# Mutating a minibinder against maestro heat-like repeat-containing protein family member 2B

The target is maestro heat-like repeat-containing protein family member 2B from Palaeognathae, and the sequence used may be a single domain of it.

Target sequence: MVSVVSRCAESHFQLALSLVKEFTGTLKRKKSKARRTRATRAALLVMYGRMALRAPREQLLARVERDVVANVLQLYREGCQDAQLKLSLVQSVTEISLAIQAAGAGPRFELCCKRELLQTLLEVIQEEPQESPVHPRALVAMQQLSKLKPRLSREENRHLLAQCCQGIGRRRWLLHAHR

Starting binder, 63 residues: SRKRRNKSDIKFLITLIVIMKNQGFIDEREMKKLLKMIERMRKNGDPGDFSRILEEIFKRIRR

Co-folded model of the target and the binder:
């Protein structure tokens, strides 16, 4: 017998996910006013992170790739990628990563999209100007992702670190490290 | 603003070191060594220390 508490928690996550997916579909079909569309898109990114934090453990781990991360990436790619959308993306990725960690993902769980998320964060860092408030938040997101499986190869980590330095350090430091 | 830039640089280096630790490229002892170098950079304020710490980080990745 399933307890009322367990069923309510499952229903809330599934309902929230369905509503957010429906709003996402509406954004794709209509040209709404740019400011309202930008605000809605940023809010949806934040909501995906918040839903992940509240999700039942088993449902999160089963659905996070297709139903959370894929939608977050799609929302970001289809939007106007200003600083606010970048902050919302970074917040969402951080919260999703924390949710996976809190769910007790064991050594068997691997986040297949980890590399794609890291690449997106590198692009955010490289696109933002020096001293942007996005940079420290993007680094926090990368740090949280680094706790998740799979491990990157030595060469992938070197590339990641070099790209972070290029984006933040404005290239002059990377010439010494490239050897 | 110089003080803000130095704090931002310190946070950046710490993040890189933690990423390396999480990925298994350095152990706790190596991380503590690098953190000590960062603490000296914070106290001295020498911009050349940033480059030296970066070189140490990449040297460990290449091993």
């Amino acid at each position: 017998m399933v307890s009322v508490v367990s069923r309510c928690a499952e229903s809330h996550f599934q309902l929230a996910l369905s509503l957010v997916k429906e709003f996402t579909g509406t954004l794709k079909r209509k040209k709404s006013k740019a400011r309202r569309t930008r605000a809605t898109r940023a809010a949806l990114l934040v909501m995906y992170g918040r839903m992940a934090l509240r999700a039942p453990r088993e449902q999160l781990l089963a659905r996070v790739e297709r139903d959370v991360v894929a939608n977050v990436l799609q929302l970001y790619r289809e939007g106007c990628q200003d600083a606010q959308l970048k902050l919302s993306l970074v917040q969402s990725v951080t919260e999703i990563s924390l949710a996976i960690q809190a769910a007790g993902a064991g050594p068997r769980f691997e986040l297949c999209c980890k590399r794609e998320l890291l690449q997106t964060l590198l692009e955010v860092i490289q696109e933002e100007p020096q001293e942007s408030p996005v940079h420290p938040r993007a680094l926090v997101a990368m740090q949280q992702l680094s706790k998740l499986k799979p491990r990157l190869s030595r060469e992938e980590n070197r590339h990641l670190l070099a790209q972070c330095c290029q984006g933040i350090g404005r290239r002059r430091w990377l010439l010494h490290a490239h050897r | 603003s110089r003080k803000r830039r130095n704090k931002s640089d310190i946070k950046f280096l710490i993040t890189l070191i933690v990423i390396m630790k999480n990925q298994g490229f350095i152990d706790e002892r190596e991380m503590k060594k690098l953190l000590k170098m960062i603490e000296r950079m914070r106290k001295n304020g020498d911009p050349g220390d940033f480059s030296r710490i970066l070189e140490e980080i990449f040297k460990r990745i290449r091993r």

The site is mostly helical. Target residues L139, L161, I168 and W173 offer hydrophobic surface, while S146, R154, N157 and R158 offer polar and charged groups. The binder meets them mainly through its first and third helices.

All structures and binding outcomes here are computed predictions, not measurements. Each mutant is built on the template, meaning the best design so far, and compared with it. Mutations always refer to the binder.

## Q23→L, I61→W and R62→T

This combination ranks worse. In the template, Q23 hydrogen-bonds to the backbone of target S146 and L152, I61 rests against R158 and L161, and R62 lies near R158. Leucine cannot make those side-chain hydrogen bonds, but the mutant has no reliable pose and no single mutation can be blamed. The template stays.

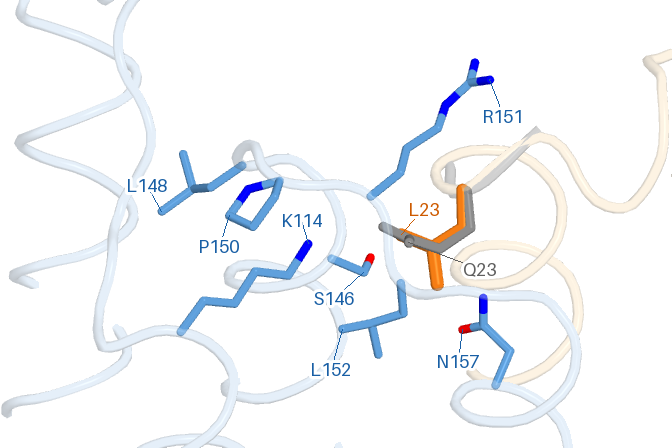
Q23→L overlaid on the template's pose near S146, L152 and N157, with the old side chain gray, the new one orange and target residues blue. Dashes in these pictures mark polar contacts in a single prediction; the text counts only contacts that most of the models share.

## L16→E, F25→M and R62→H

Predicted binding is reduced. Binder L16 originally touches target L161, and F25 lies against S153, R154 and N157. A charge beside L161 may be costly, though the model cannot place this mutant confidently and the three effects cannot be separated. None is kept.

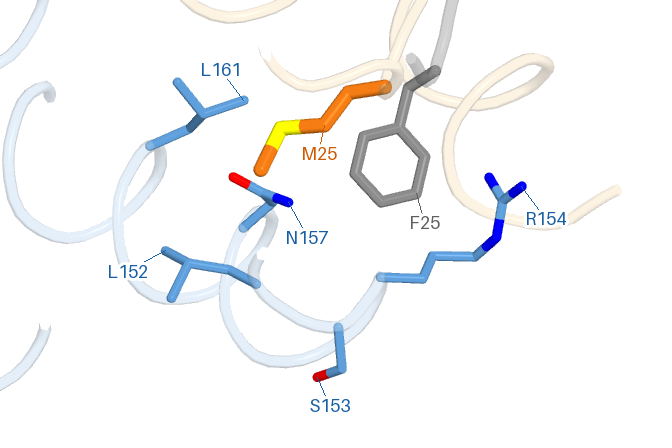
F25→M overlaid on the template's pose near target S153, R154 and N157.

## Q23→Y

Tyrosine is predicted to be harmful, and again no dependable pose emerges. This time position 23 changes alone. The rigid ring probably cannot reproduce the hydrogen bonds that glutamine makes to the target backbone, so Q23 stays.

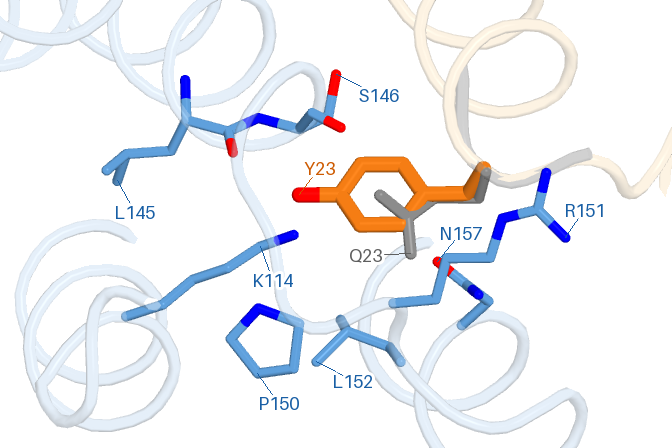
Q23→Y overlaid on the template's pose near target S146, L152 and N157.

## R62→D

Predicted affinity increases greatly. R62 holds a positive charge near target R158, whereas D62 forms a salt bridge with it. Turning repulsion into attraction likely explains the gain, even though binder L16 loses touch with L161. This mutant becomes the template.

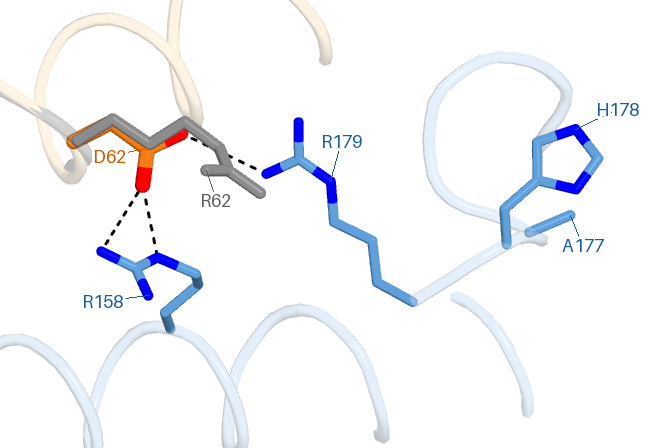
R62→D beside target R158, H178 and R179.

## F25→V

The mutant is more likely to bind, by the model. In the binder's loop, F25 touches target R154 and N157, while valine packs only against N157. Binder L16 also regains L161, so the smaller side chain may let the first helix settle better. V25 is carried forward.

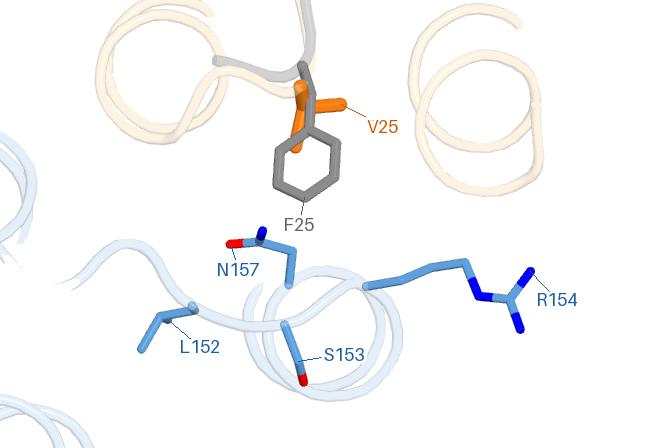
F25→V beside target R154 and N157.

## M20→A, I57→F and F58→W

Together these are predicted to be helpful. Position 20 gives up target N157, and both A20 and F57 only graze L161, which I57 packed against. W58 keeps L161 and L174, leaves R158 and adds A162 and A177.

Elsewhere, binder F12 trades C164 and C165 for P136 and R170, and L16 reaches W173. The larger ring at 58 plausibly covers the nonpolar surface better, but credit belongs to the set. All three enter the template.

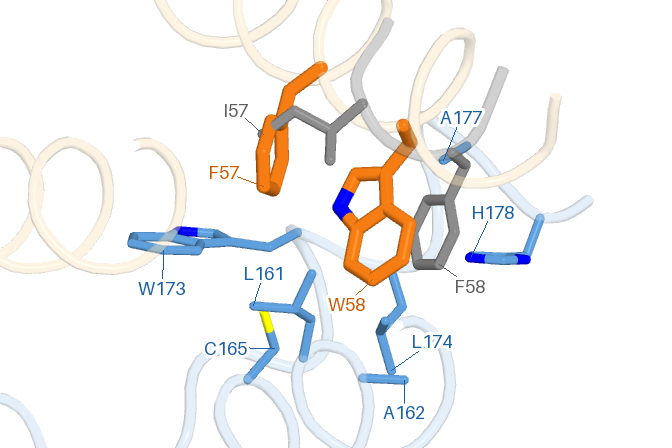
F58→W and I57→F near target L161, A162, L174 and A177.

## F12→W

Predicted binding is essentially unchanged. F12 touches target P136, L139, I168, R170 and W173. Tryptophan loses P136 and W173, while binder D62 gains a hydrogen bond to the H178 backbone. Extra bulk brings no evident benefit, and F12 remains.

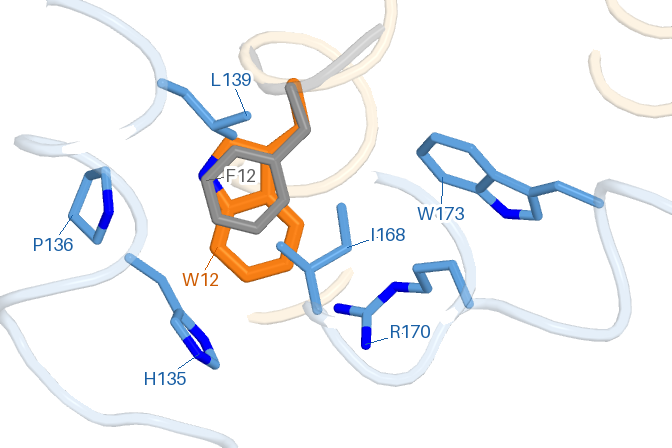
F12→W among target P136, L139, I168, R170 and W173.

## I19→T

This mutation is predicted to be harmless. I19 spans target M142, Q143, S146 and L161, but the smaller, polar threonine retains only S146. New hydrogen bonds from binder N6 to R172 and from D9 to W173 may offset the lost packing. The template keeps I19.

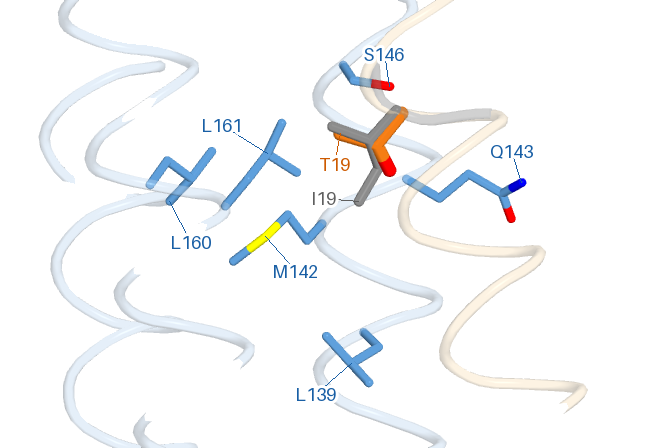
I19→T near target M142, Q143, S146 and L161.

## L54→F

The mutant ranks about level with the template. Phenylalanine preserves leucine's contacts with target W173 and H176 and adds C165, while binder L13 loses W173 and F12 loses R170. There seems to be room for a ring but no net reward, so it is not adopted.

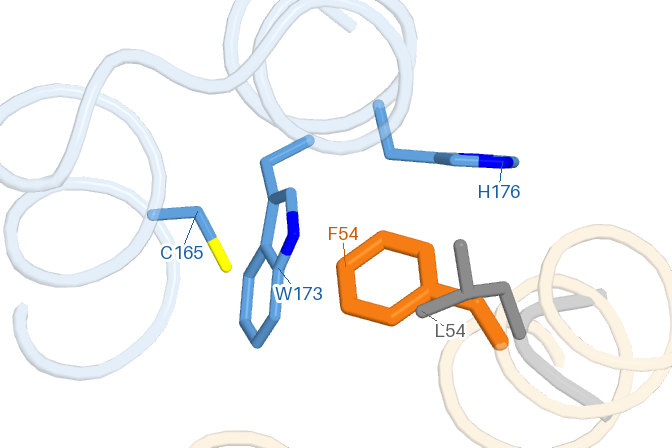
L54→F beside target C165, W173 and H176.

## L13→N, Q23→D and G24→R

Predicted affinity decreases sharply. N13 gives up leucine's packing on target W173, the shorter D23 loses the hydrogen bonds to the backbone of S146 and L152, and R24 brings a positive charge up to R151. The pose shifts, and binder D9 loses its salt bridge with R170. Any of the mutations could contribute, and all are discarded.

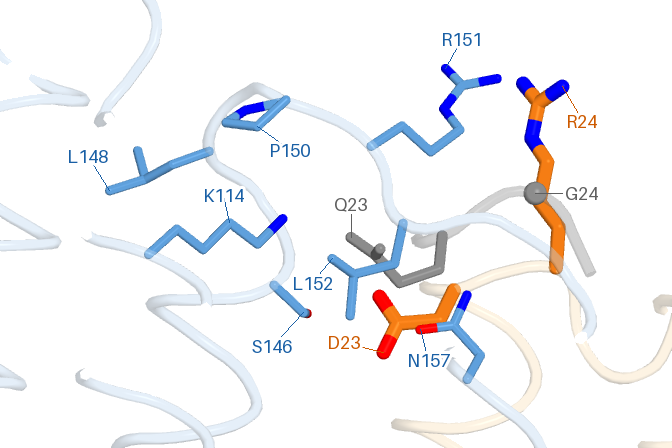
Q23→D and G24→R near target S146, R151, L152 and N157.

## G24→W

Tryptophan makes no clear difference to predicted binding. It lies against target R151, which glycine hardly reaches, but binder N22 loses a backbone hydrogen bond to R151 and W58 loses L174 and A177. Bulk alone thus appears tolerable in this loop. G24 stays.

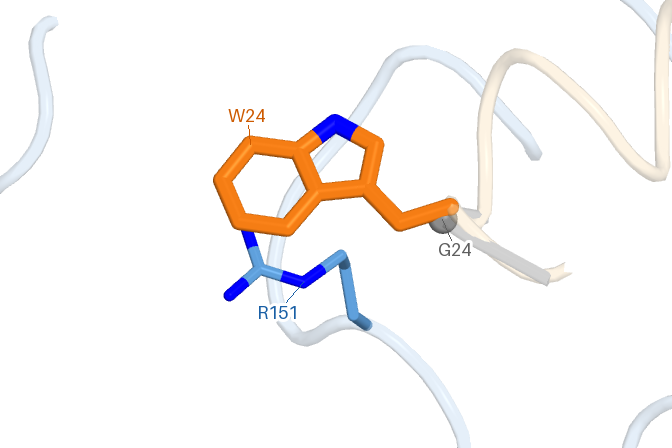
G24→W beside target R151.

## L54→I

This swap is harmless in the model. Isoleucine holds on to target W173 and lets go of H176. Leucine, phenylalanine and isoleucine all touch W173 and rank alike, suggesting that exact shape matters little here. The template is unchanged.

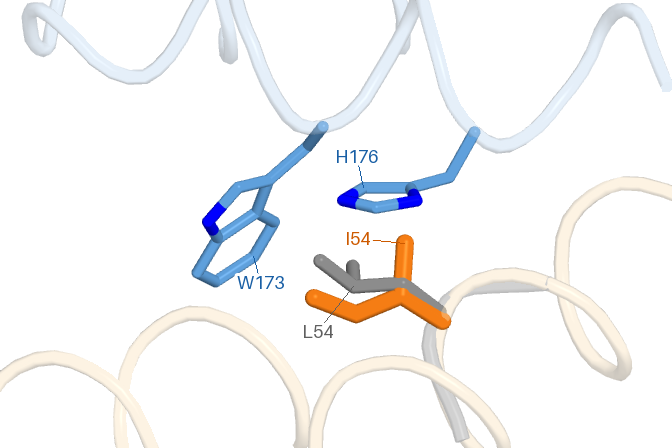
L54→I beside target W173 and H176.

## F12→L

The mutant is about as likely to bind as the template, by the model. Leucine retains target P136, I168 and W173 but loses L139 and R170. This patch apparently accepts hydrophobic side chains of several sizes, aromatic or not. With no gain, F12 is kept.

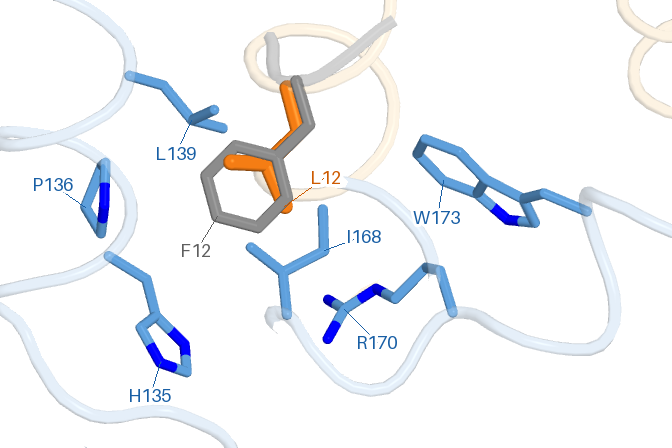
F12→L among target P136, L139, I168, R170 and W173.

## I61→V

Predicted affinity holds steady. Valine still packs against target R158 and L161, although the backbone hydrogen bond to R154 disappears. A new salt bridge between binder D62 and R179 may compensate. I61 remains in the template.

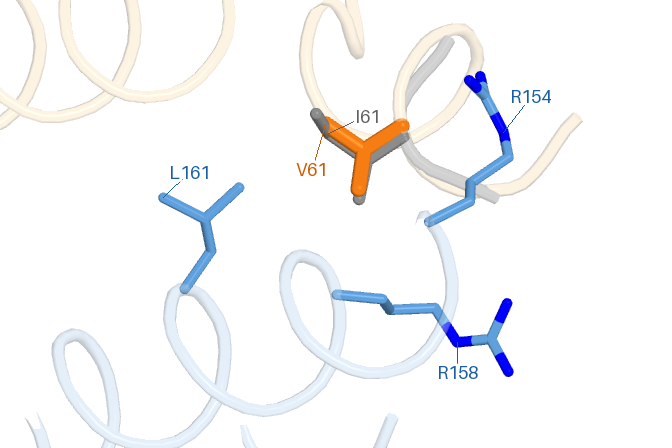
I61→V near target R154, R158 and L161.

## L16→R

Arginine ranks far worse. L16 sits against target L161, C164 and W173. R16 loses W173 but touches C165 and hydrogen-bonds to the C164 backbone, while binder D9 loses its salt bridge with R170. One hydrogen bond probably cannot repay the cost of placing a charge in this nonpolar patch, a reading that also fits the earlier mutant containing E16. Leucine stays.

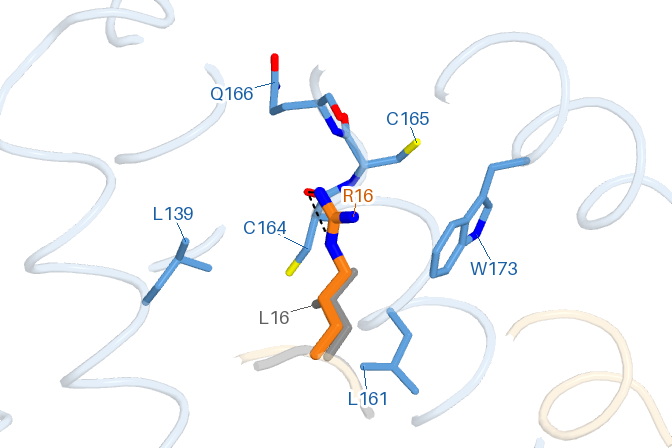
L16→R among target L161, C164, C165 and W173.

## Q23→E, M37→Q and S51→Y

Predicted binding is about the same. E23 loses the hydrogen bond to the backbone of target S146, keeps the one to L152 and forms a salt bridge with K114. Position 37 makes no stable target contact before or after. Y51 hydrogen-bonds to R172 and packs against H176, which serine scarcely touches.

Glutamate matches glutamine's length and has a polar tip, which may be why it is accommodated, although the other mutations could mask a cost. The set is not carried forward.

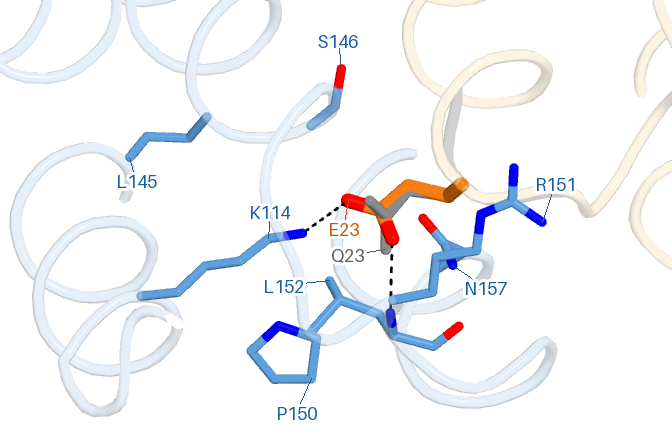
Q23→E near target K114, S146, L152 and N157.

## The resulting design

The best design carries M20→A, F25→V, I57→F, F58→W and R62→D. It ranks far better than the starting binder, and its interface is predicted with confidence.

Final sequence: SRKRRNKSDIKFLITLIVIAKNQGVIDEREMKKLLKMIERMRKNGDPGDFSRILEEFWKRIDR

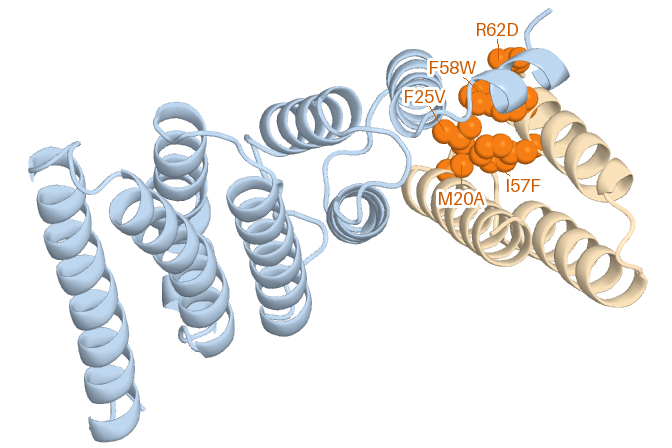
The whole final complex, with the target pale blue, the binder pale orange and side chains that differ from the start as orange spheres.

## What this target wants from a binder

The predictions favor a hydrophobic center, with binder positions 12, 16, 19, 54, 58 and 61 covering target L139, M142, L161, I168 and W173. Leucine suits position 16. Positions 12 and 54 accept varied nonpolar side chains, 61 accepts valine, and 19 tolerates threonine. Tryptophan at 58 is favored in company with A20 and F57, and valine is preferred to phenylalanine at 25.

Around this center, the model favors aspartate at 62 facing target R158, the largest predicted gain from a single mutation. It also favors a polar side chain of glutamine's length at 23, able to reach the L152 backbone.

The predictions argue against a charge at 16, tyrosine at 23 and arginine at 62. A positive residue at 24, beside target R151, is also suspect, though it appears only in combination. Extra contacts alone do not ensure better predicted binding, because they often come with losses elsewhere on the interface.